The starting design is an 80-residue minibinder whose three helices and short strand sit against a DUF3847 domain-containing protein from Campylobacter.

Target: MTTQQKQENLDYLYIEKLKTKSERQLKIMLDTLEKEIVKIQAEKTKLDKKFENRLKYRIKKGHFIKDALMEKWRTPNKELLEAIQEVKNGETTTYNSIDEMMKDLQQ

Starting design: PSRYDRRERFLEQLRKLQDSGEVSVAELAEVFRENKETLEEVIQRVQGDKLTLPKSASNPKALVAALKHMILEAIDKEAQ

Backbone model:
Amino acid sequence: MTTQQKQENLDYLYIEKLKTKSERQLKIMLDTLEKEIVKIQAEKTKLDKKFENRLKYRIKKGHFIKDALMEKWRTPNKELLEAIQEVKNGETTTYNSIDEMMKDLQQ
Amino acid sequence: PSRYDRRERFLEQLRKLQDSGEVSVAELAEVFRENKETLEEVIQRVQGDKLTLPKSASNPKALVAALKHMILEAIDKEAQ
Repeated sequence: MTTQQKQENLDYLYIEKLKTKSERQLKIMLDTLEKEIVKIQAEKTKLDKKFENRLKYRIKKGHFIKDALMEKWRTPNKELLEAIQEVKNGETTTYNSIDEMMKDLQQ
Repeated sequence: PSRYDRRERFLEQLRKLQDSGEVSVAELAEVFRENKETLEEVIQRVQGDKLTLPKSASNPKALVAALKHMILEAIDKEAQ
């Protein structure tokens, strides 16, 4: 028996039970169920906010780690230090545009 | 995206090229094409009308290093 068939059988039995109830009994049953639905919805909202806060916290930490990586990347490597010395020595190439530089790079 | 966000994205692309170990001219040219306006703004902010690079920047790795430095300098100037 599938989970869907099992549920369909339970629904049938519930519907048959409802046919035996008075209008007043059905109204009380509906009111009780509606209050339970509101309570469940409130619990779901609270859990969603809890998960949202957990995500927000990790996203914030991600930004802090990215900032720290950027600061590490600011530390000059060997290539940058050599490039700085070349500029100081006048060992440079000057381009009028990015297109001119890219043409030279791609030859 | 803000000017800062565009520059950070450009830096991230350059970082990924540097981390790959080999920097191909084709990949670098594509990154420059995608970020041309941002690069023009950085050059204007840091150097003015012309682009001056060390001679070693004919090597793609050295070019990435020089541009990283220039972009960071532009970011620092705007943070003031």

All structures and binding effects here are computed, not measured. The binder's strand pairs with target T93 and Y95. Helix 1 lies against target M70 and W73, helix 2 along the target helix spanning I98 to Q106, and helix 3 against target W73, R74 and L80. Each mutant makes replacements in the template, the best binder so far.

Problem: Is the A29E mutant predicted to bind more tightly than the template?

Solution: No, predicted binding is essentially unchanged. In helix 2, alanine only grazes target M102 and Q106. Glutamate rests against both and hydrogen-bonds to Q106, while binder E8 gains a salt bridge to target K66. The added contacts bring no clear benefit, so alanine stays.

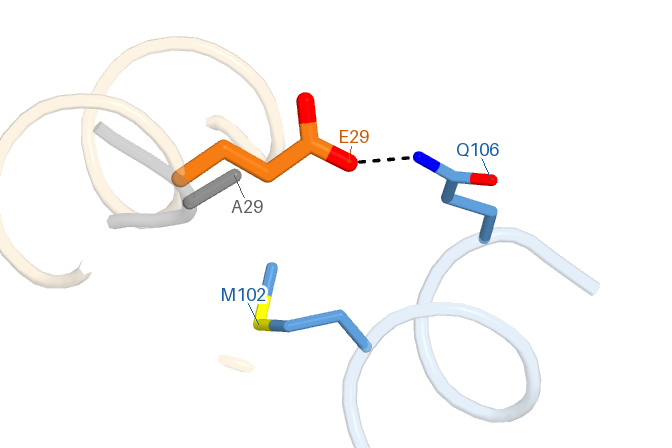
A29E beside target M102 and Q106, with the old side chain gray, the new one orange and target residues blue. Only one of the repeated predictions is pictured each time, with dashes for its possible hydrogen bonds; the description keeps to bonds found in a majority of the models.

Problem: Does K36R give better predicted affinity than the template has?

Solution: No, about equal predicted affinity. Either positive side chain forms a salt bridge from helix 2 to target D99, which probably makes them interchangeable. Lysine stays.

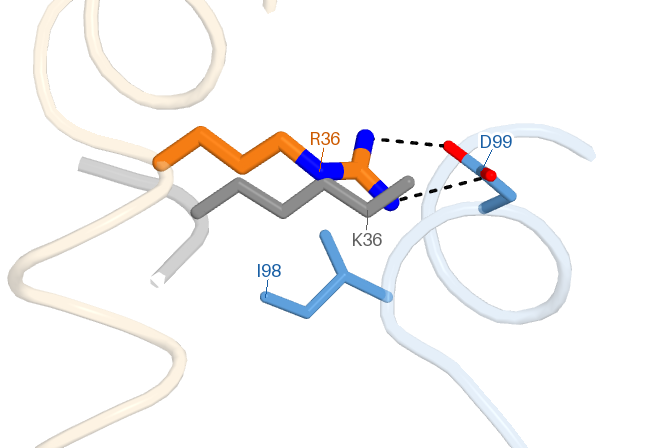
K36R beside target I98 and D99.

Problem: Does P54W show enhanced affinity in the model?

Solution: No, modelled affinity is diminished. The strand's proline nestles against target A83, E86 and V87, whereas the mutant cannot be placed reliably. Tryptophan may be too bulky for this spot, and proline stays.

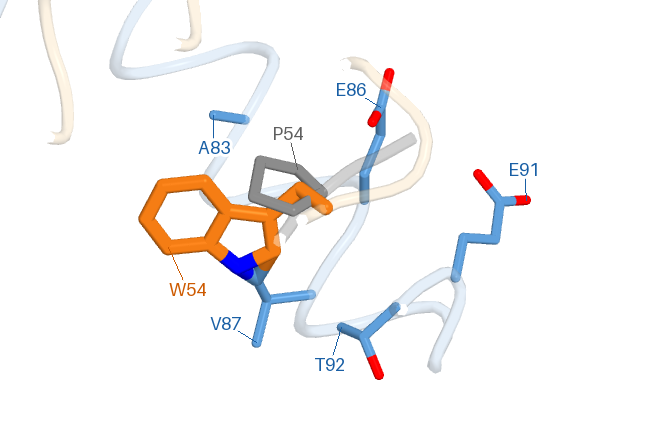
P54W among target A83, E86, V87, E91 and T92.

Problem: Is S56T expected to bind more tightly?

Solution: No, predicted binding is weaker. The loop serine hydrogen-bonds to target E86 through both backbone and side chain. Threonine keeps a hydroxyl but yields no convincing complex, perhaps because its extra methyl disturbs that geometry. Serine is retained.

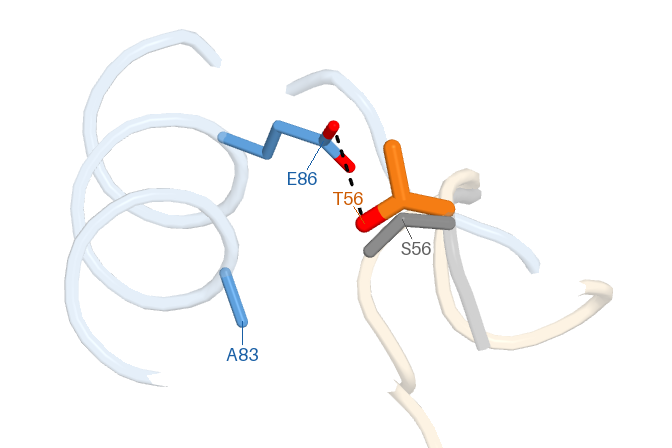
S56T near target A83 and E86.

Problem: Does H69W give the binder better computed affinity?

Solution: No, it computes as about equal. Histidine in helix 3 touches target L80, and tryptophan reaches target I84 as well. Covering more hydrophobic surface here apparently adds little, so the template stands.

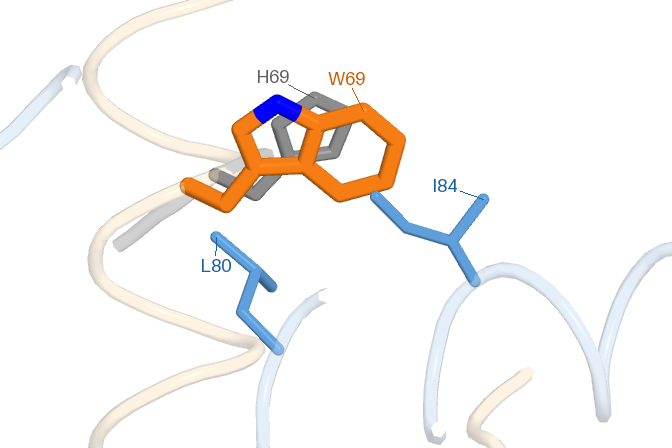
H69W beside target L80 and I84.

Problem: Does H69N show enhanced predicted affinity?

Solution: No, the prediction is comparable. The smaller, polar asparagine still meets target L80, suggesting that this contact needs no ring. Histidine stays.

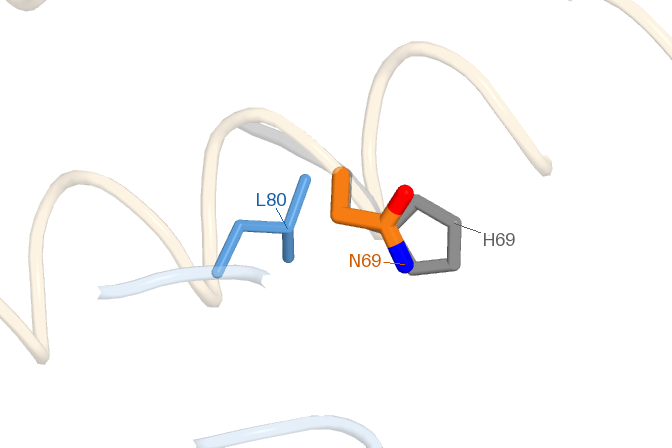
H69N beside target L80.

Problem: Is K50H modelled to bind more tightly?

Solution: No, modelled binding is essentially unchanged. Histidine preserves this loop position's contact with target T94 and adds a hydrogen bond to target N96. Elsewhere, binder Y4 meets target M70 and binder E8 pairs with target K66. These gains leave the tie unexplained, and lysine remains.

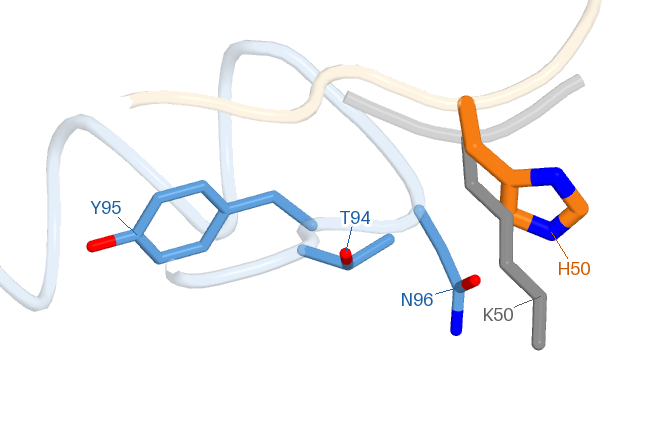
K50H near target T94, Y95 and N96.

Problem: Does L53T give better predicted affinity?

Solution: No, poorer predicted affinity. Leucine pairs its backbone with target T93 and lays its side chain against target Y95. With threonine, the binder has no dependable placement. Although threonine generally suits strands, it is probably too short and polar to supply this packing. Leucine stays.

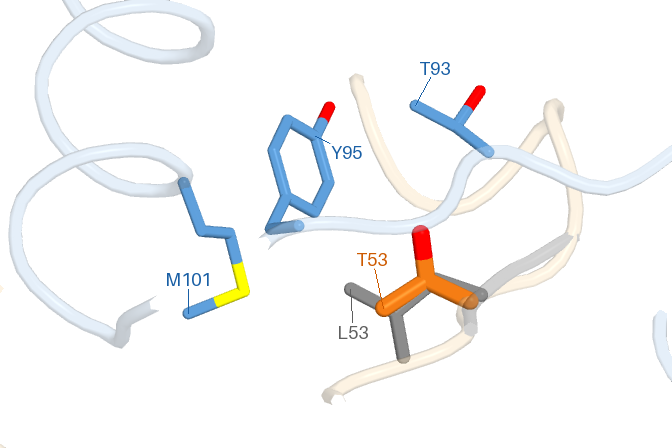
L53T among target T93, Y95 and M101.

Problem: Does L51T show enhanced computed affinity?

Solution: No, computed affinity is diminished. This strand leucine makes a backbone hydrogen bond with target Y95 and leans on target M101. The mutant's bound arrangement is uncertain, again suggesting that strand pairing needs hydrophobic support. The template is kept.

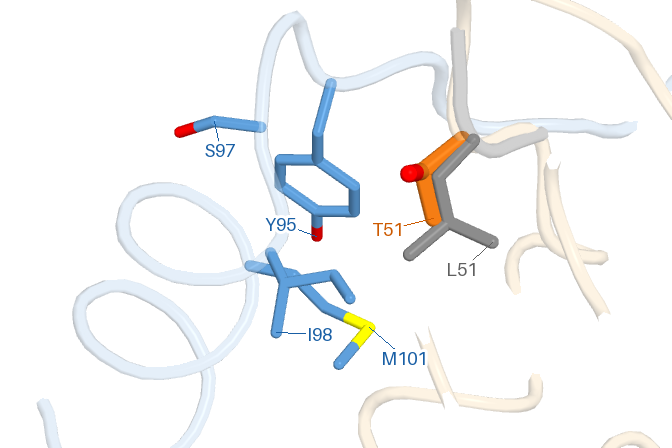
L51T among target Y95, S97, I98 and M101.

Problem: Is Q18M predicted to bind more tightly?

Solution: No, predicted binding hardly changes. Glutamine in helix 1 hydrogen-bonds to target W73, while methionine makes no lasting contact. That bond seems dispensable, but glutamine stays.

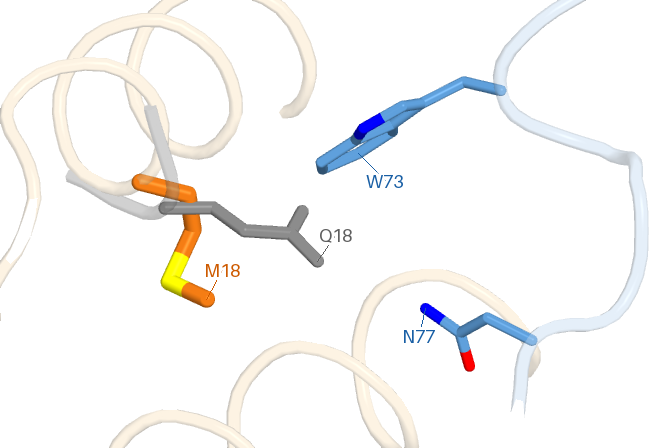
Q18M near target W73 and N77.

Problem: Does K55N give better modelled affinity?

Solution: No, modelled affinity is about equal. Asparagine keeps the loop lysine's backbone bonds to target E86 and E91 and its packing against target E91 and T92, adding hydrogen bonds to target E91 and T93. New polar bonds may merely repay the cost of shedding water. Lysine remains.

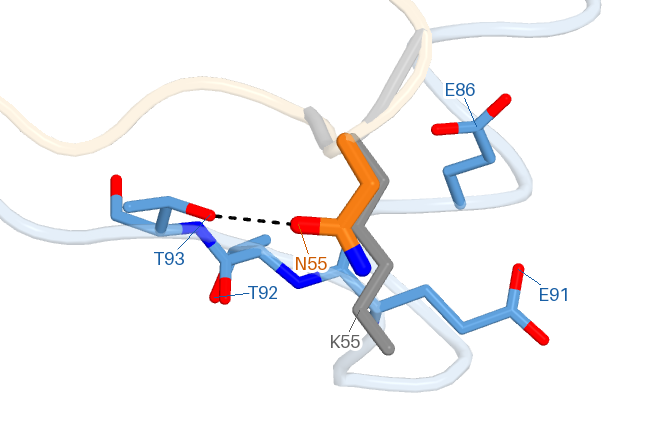
K55N among target E86, E91, T92 and T93.

Problem: Does L11F show enhanced predicted affinity?

Solution: No, it is predicted to be comparable. Both hydrophobic side chains reach from helix 1 to target M70 and W73, so the ring finds no new partner. Binder K61 gains a salt bridge to target E79, while binder K68 loses its packing against target W73. Leucine stays.

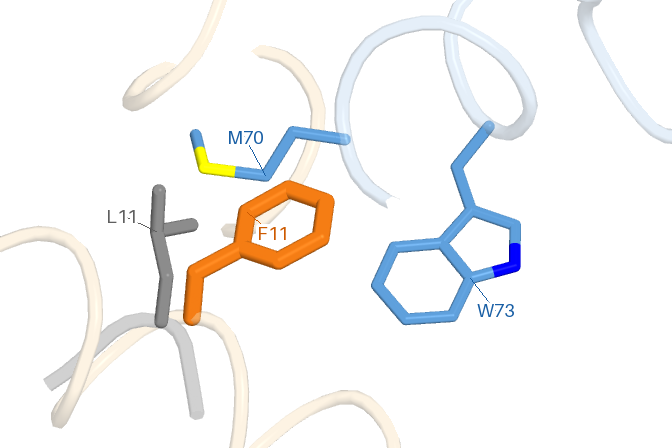
L11F beside target M70 and W73.

Problem: Is R15Q expected to bind more tightly?

Solution: Yes, it is predicted to bind more tightly. Like arginine, glutamine in helix 1 lies against target W73. Binder E12 now joins it there and binder K61 pairs with target E79, although binder K68 and L72 lose packing against target W73 and M70, respectively. A shorter, neutral side chain may let helix 1 settle better around the tryptophan. R15Q becomes the template.

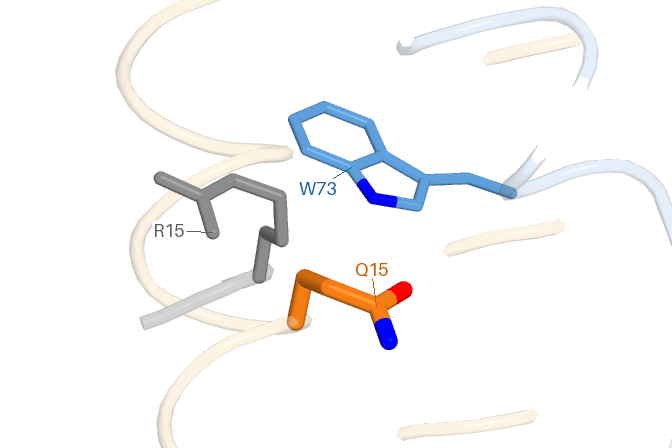
R15Q beside target W73.

Problem: Does E12L+Q18G+L53H give better computed affinity than this template has?

Solution: No, poorer computed affinity. In the template, binder E12 touches target W73, binder Q18 skims target N77, and binder L53 engages target T93 and Y95. The mutant cannot be positioned with confidence. Losing the strand leucine is a plausible cause, given L53T, but glycine can also loosen a helix, and the three effects cannot be separated. None is carried forward.

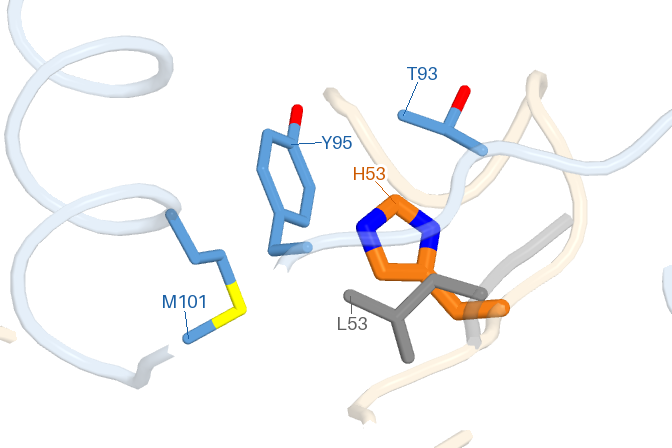
L53H among target T93, Y95 and M101.

Problem: Does E8F show enhanced predicted affinity?

Solution: Yes, predicted affinity is greatly enhanced. Glutamate in helix 1 touches target K66 but sits near the like charge of target D67. Phenylalanine lies against target K66, L69, M70 and W73, probably both relieving repulsion and covering a hydrophobic patch. Binder Y4 also meets target H63, binder D5 forms a salt bridge with target K66, and binder K68 hydrogen-bonds to the backbone of target W73. E8F joins R15Q in the template.

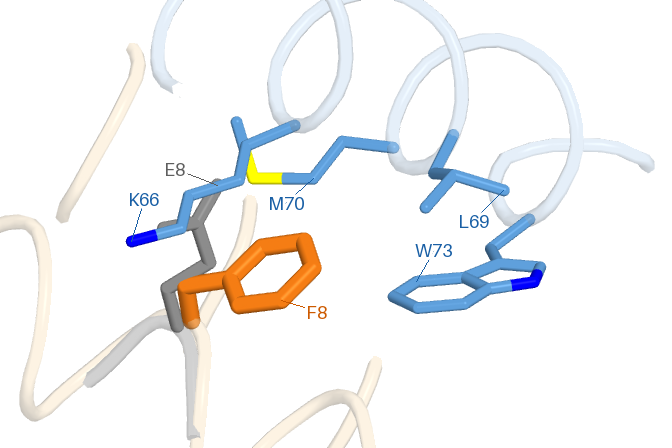
E8F among target K66, L69, M70 and W73.

Problem: Is F32I+A66V+L72F modelled to bind more tightly?

Solution: Yes, modelled binding is tighter. In helix 2, isoleucine keeps phenylalanine's contact with target M102 but gives up target M101. In helix 3, valine brushes target A83 where alanine had no steady partner, and F72 adds target W73 to leucine's contacts with target M70 and R74.

Elsewhere, binder Y4 hydrogen-bonds to the backbone of target H63, binder A29 and K68 gain packing against target Q106 and W73, respectively, and binder I75 leaves target M70. Added aromatic packing may help, but no single replacement can be credited. All three enter the template.

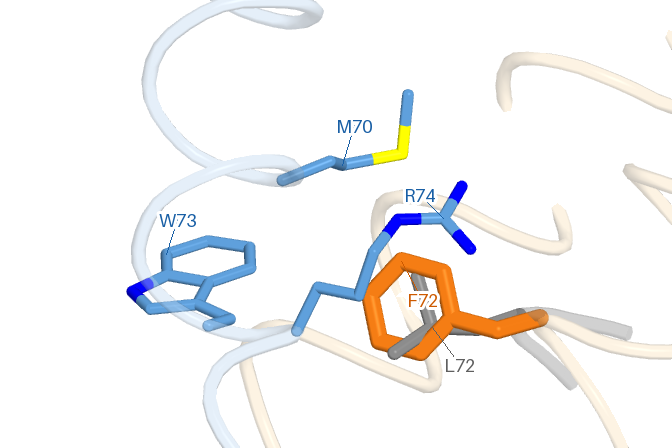
L72F beside target M70, W73 and R74.

Problem: Does E27D give better predicted affinity?

Solution: No, about equal predicted affinity. Neither acid at this helix 2 position makes sustained contact with the target, so shortening it presumably matters little. Glutamate stays.

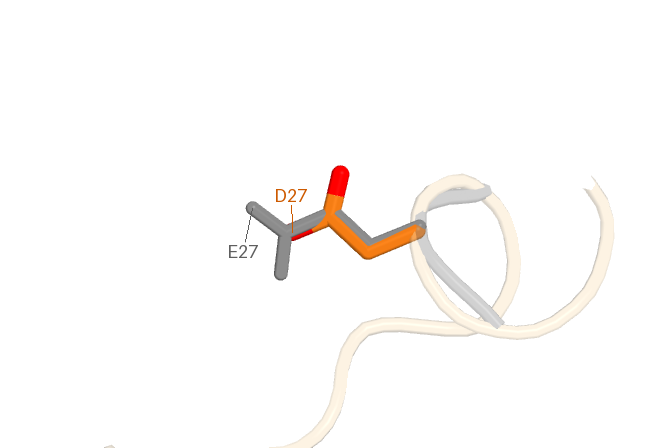
E27D, with no target residue close enough to draw.

Problem: Does H69R show enhanced computed affinity?

Solution: No, computed affinity is comparable. Arginine touches target L80 just as histidine does. With the tryptophan and asparagine results, this suggests a position tolerant of both size and charge. Histidine remains.

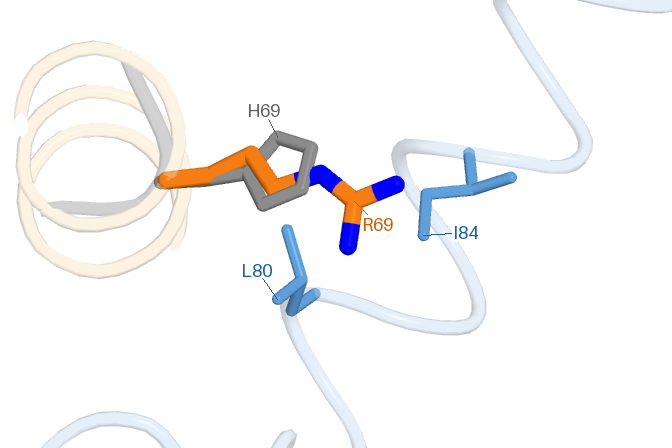
H69R near target L80 and I84.

The best design overall is E8F+R15Q+F32I+A66V+L72F, predicted to bind far better than the start, with a confidently modelled interface.

Final design: PSRYDRRFRFLEQLQKLQDSGEVSVAELAEVIRENKETLEEVIQRVQGDKLTLPKSASNPKALVAVLKHMIFEAIDKEAQ

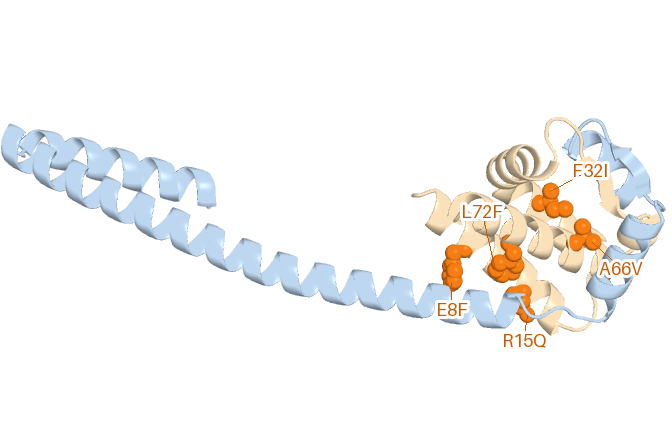
The final complex, with the target pale blue, the binder pale orange and side chains that differ from the start as orange spheres.

The predictions favor a binder that covers the hydrophobic patch around target L69, M70 and W73. The clearest preference is for phenylalanine at binder position 8, instead of an acid near target D67. Glutamine is favored over arginine at binder position 15, and leucine or phenylalanine serves at 11. Binder F72 also reaches this patch, though it is supported only together with I32 and V66.

They also favor preserving the binder's strand and adjoining loop: hydrophobic L51 and L53 against target M101 and Y95, compact P54, and a small S56 that hydrogen-bonds to target E86. Avoid threonine at binder positions 51, 53 and 56, and tryptophan's bulk at 54. Helix 2 supplies hydrophobic contacts with target I98, M102 and L105, with either lysine or arginine at binder position 36 facing target D99. Extra hydrogen bonds from binder positions 29, 50 and 55, like the replacements tried at 69, bring no clear predicted gain.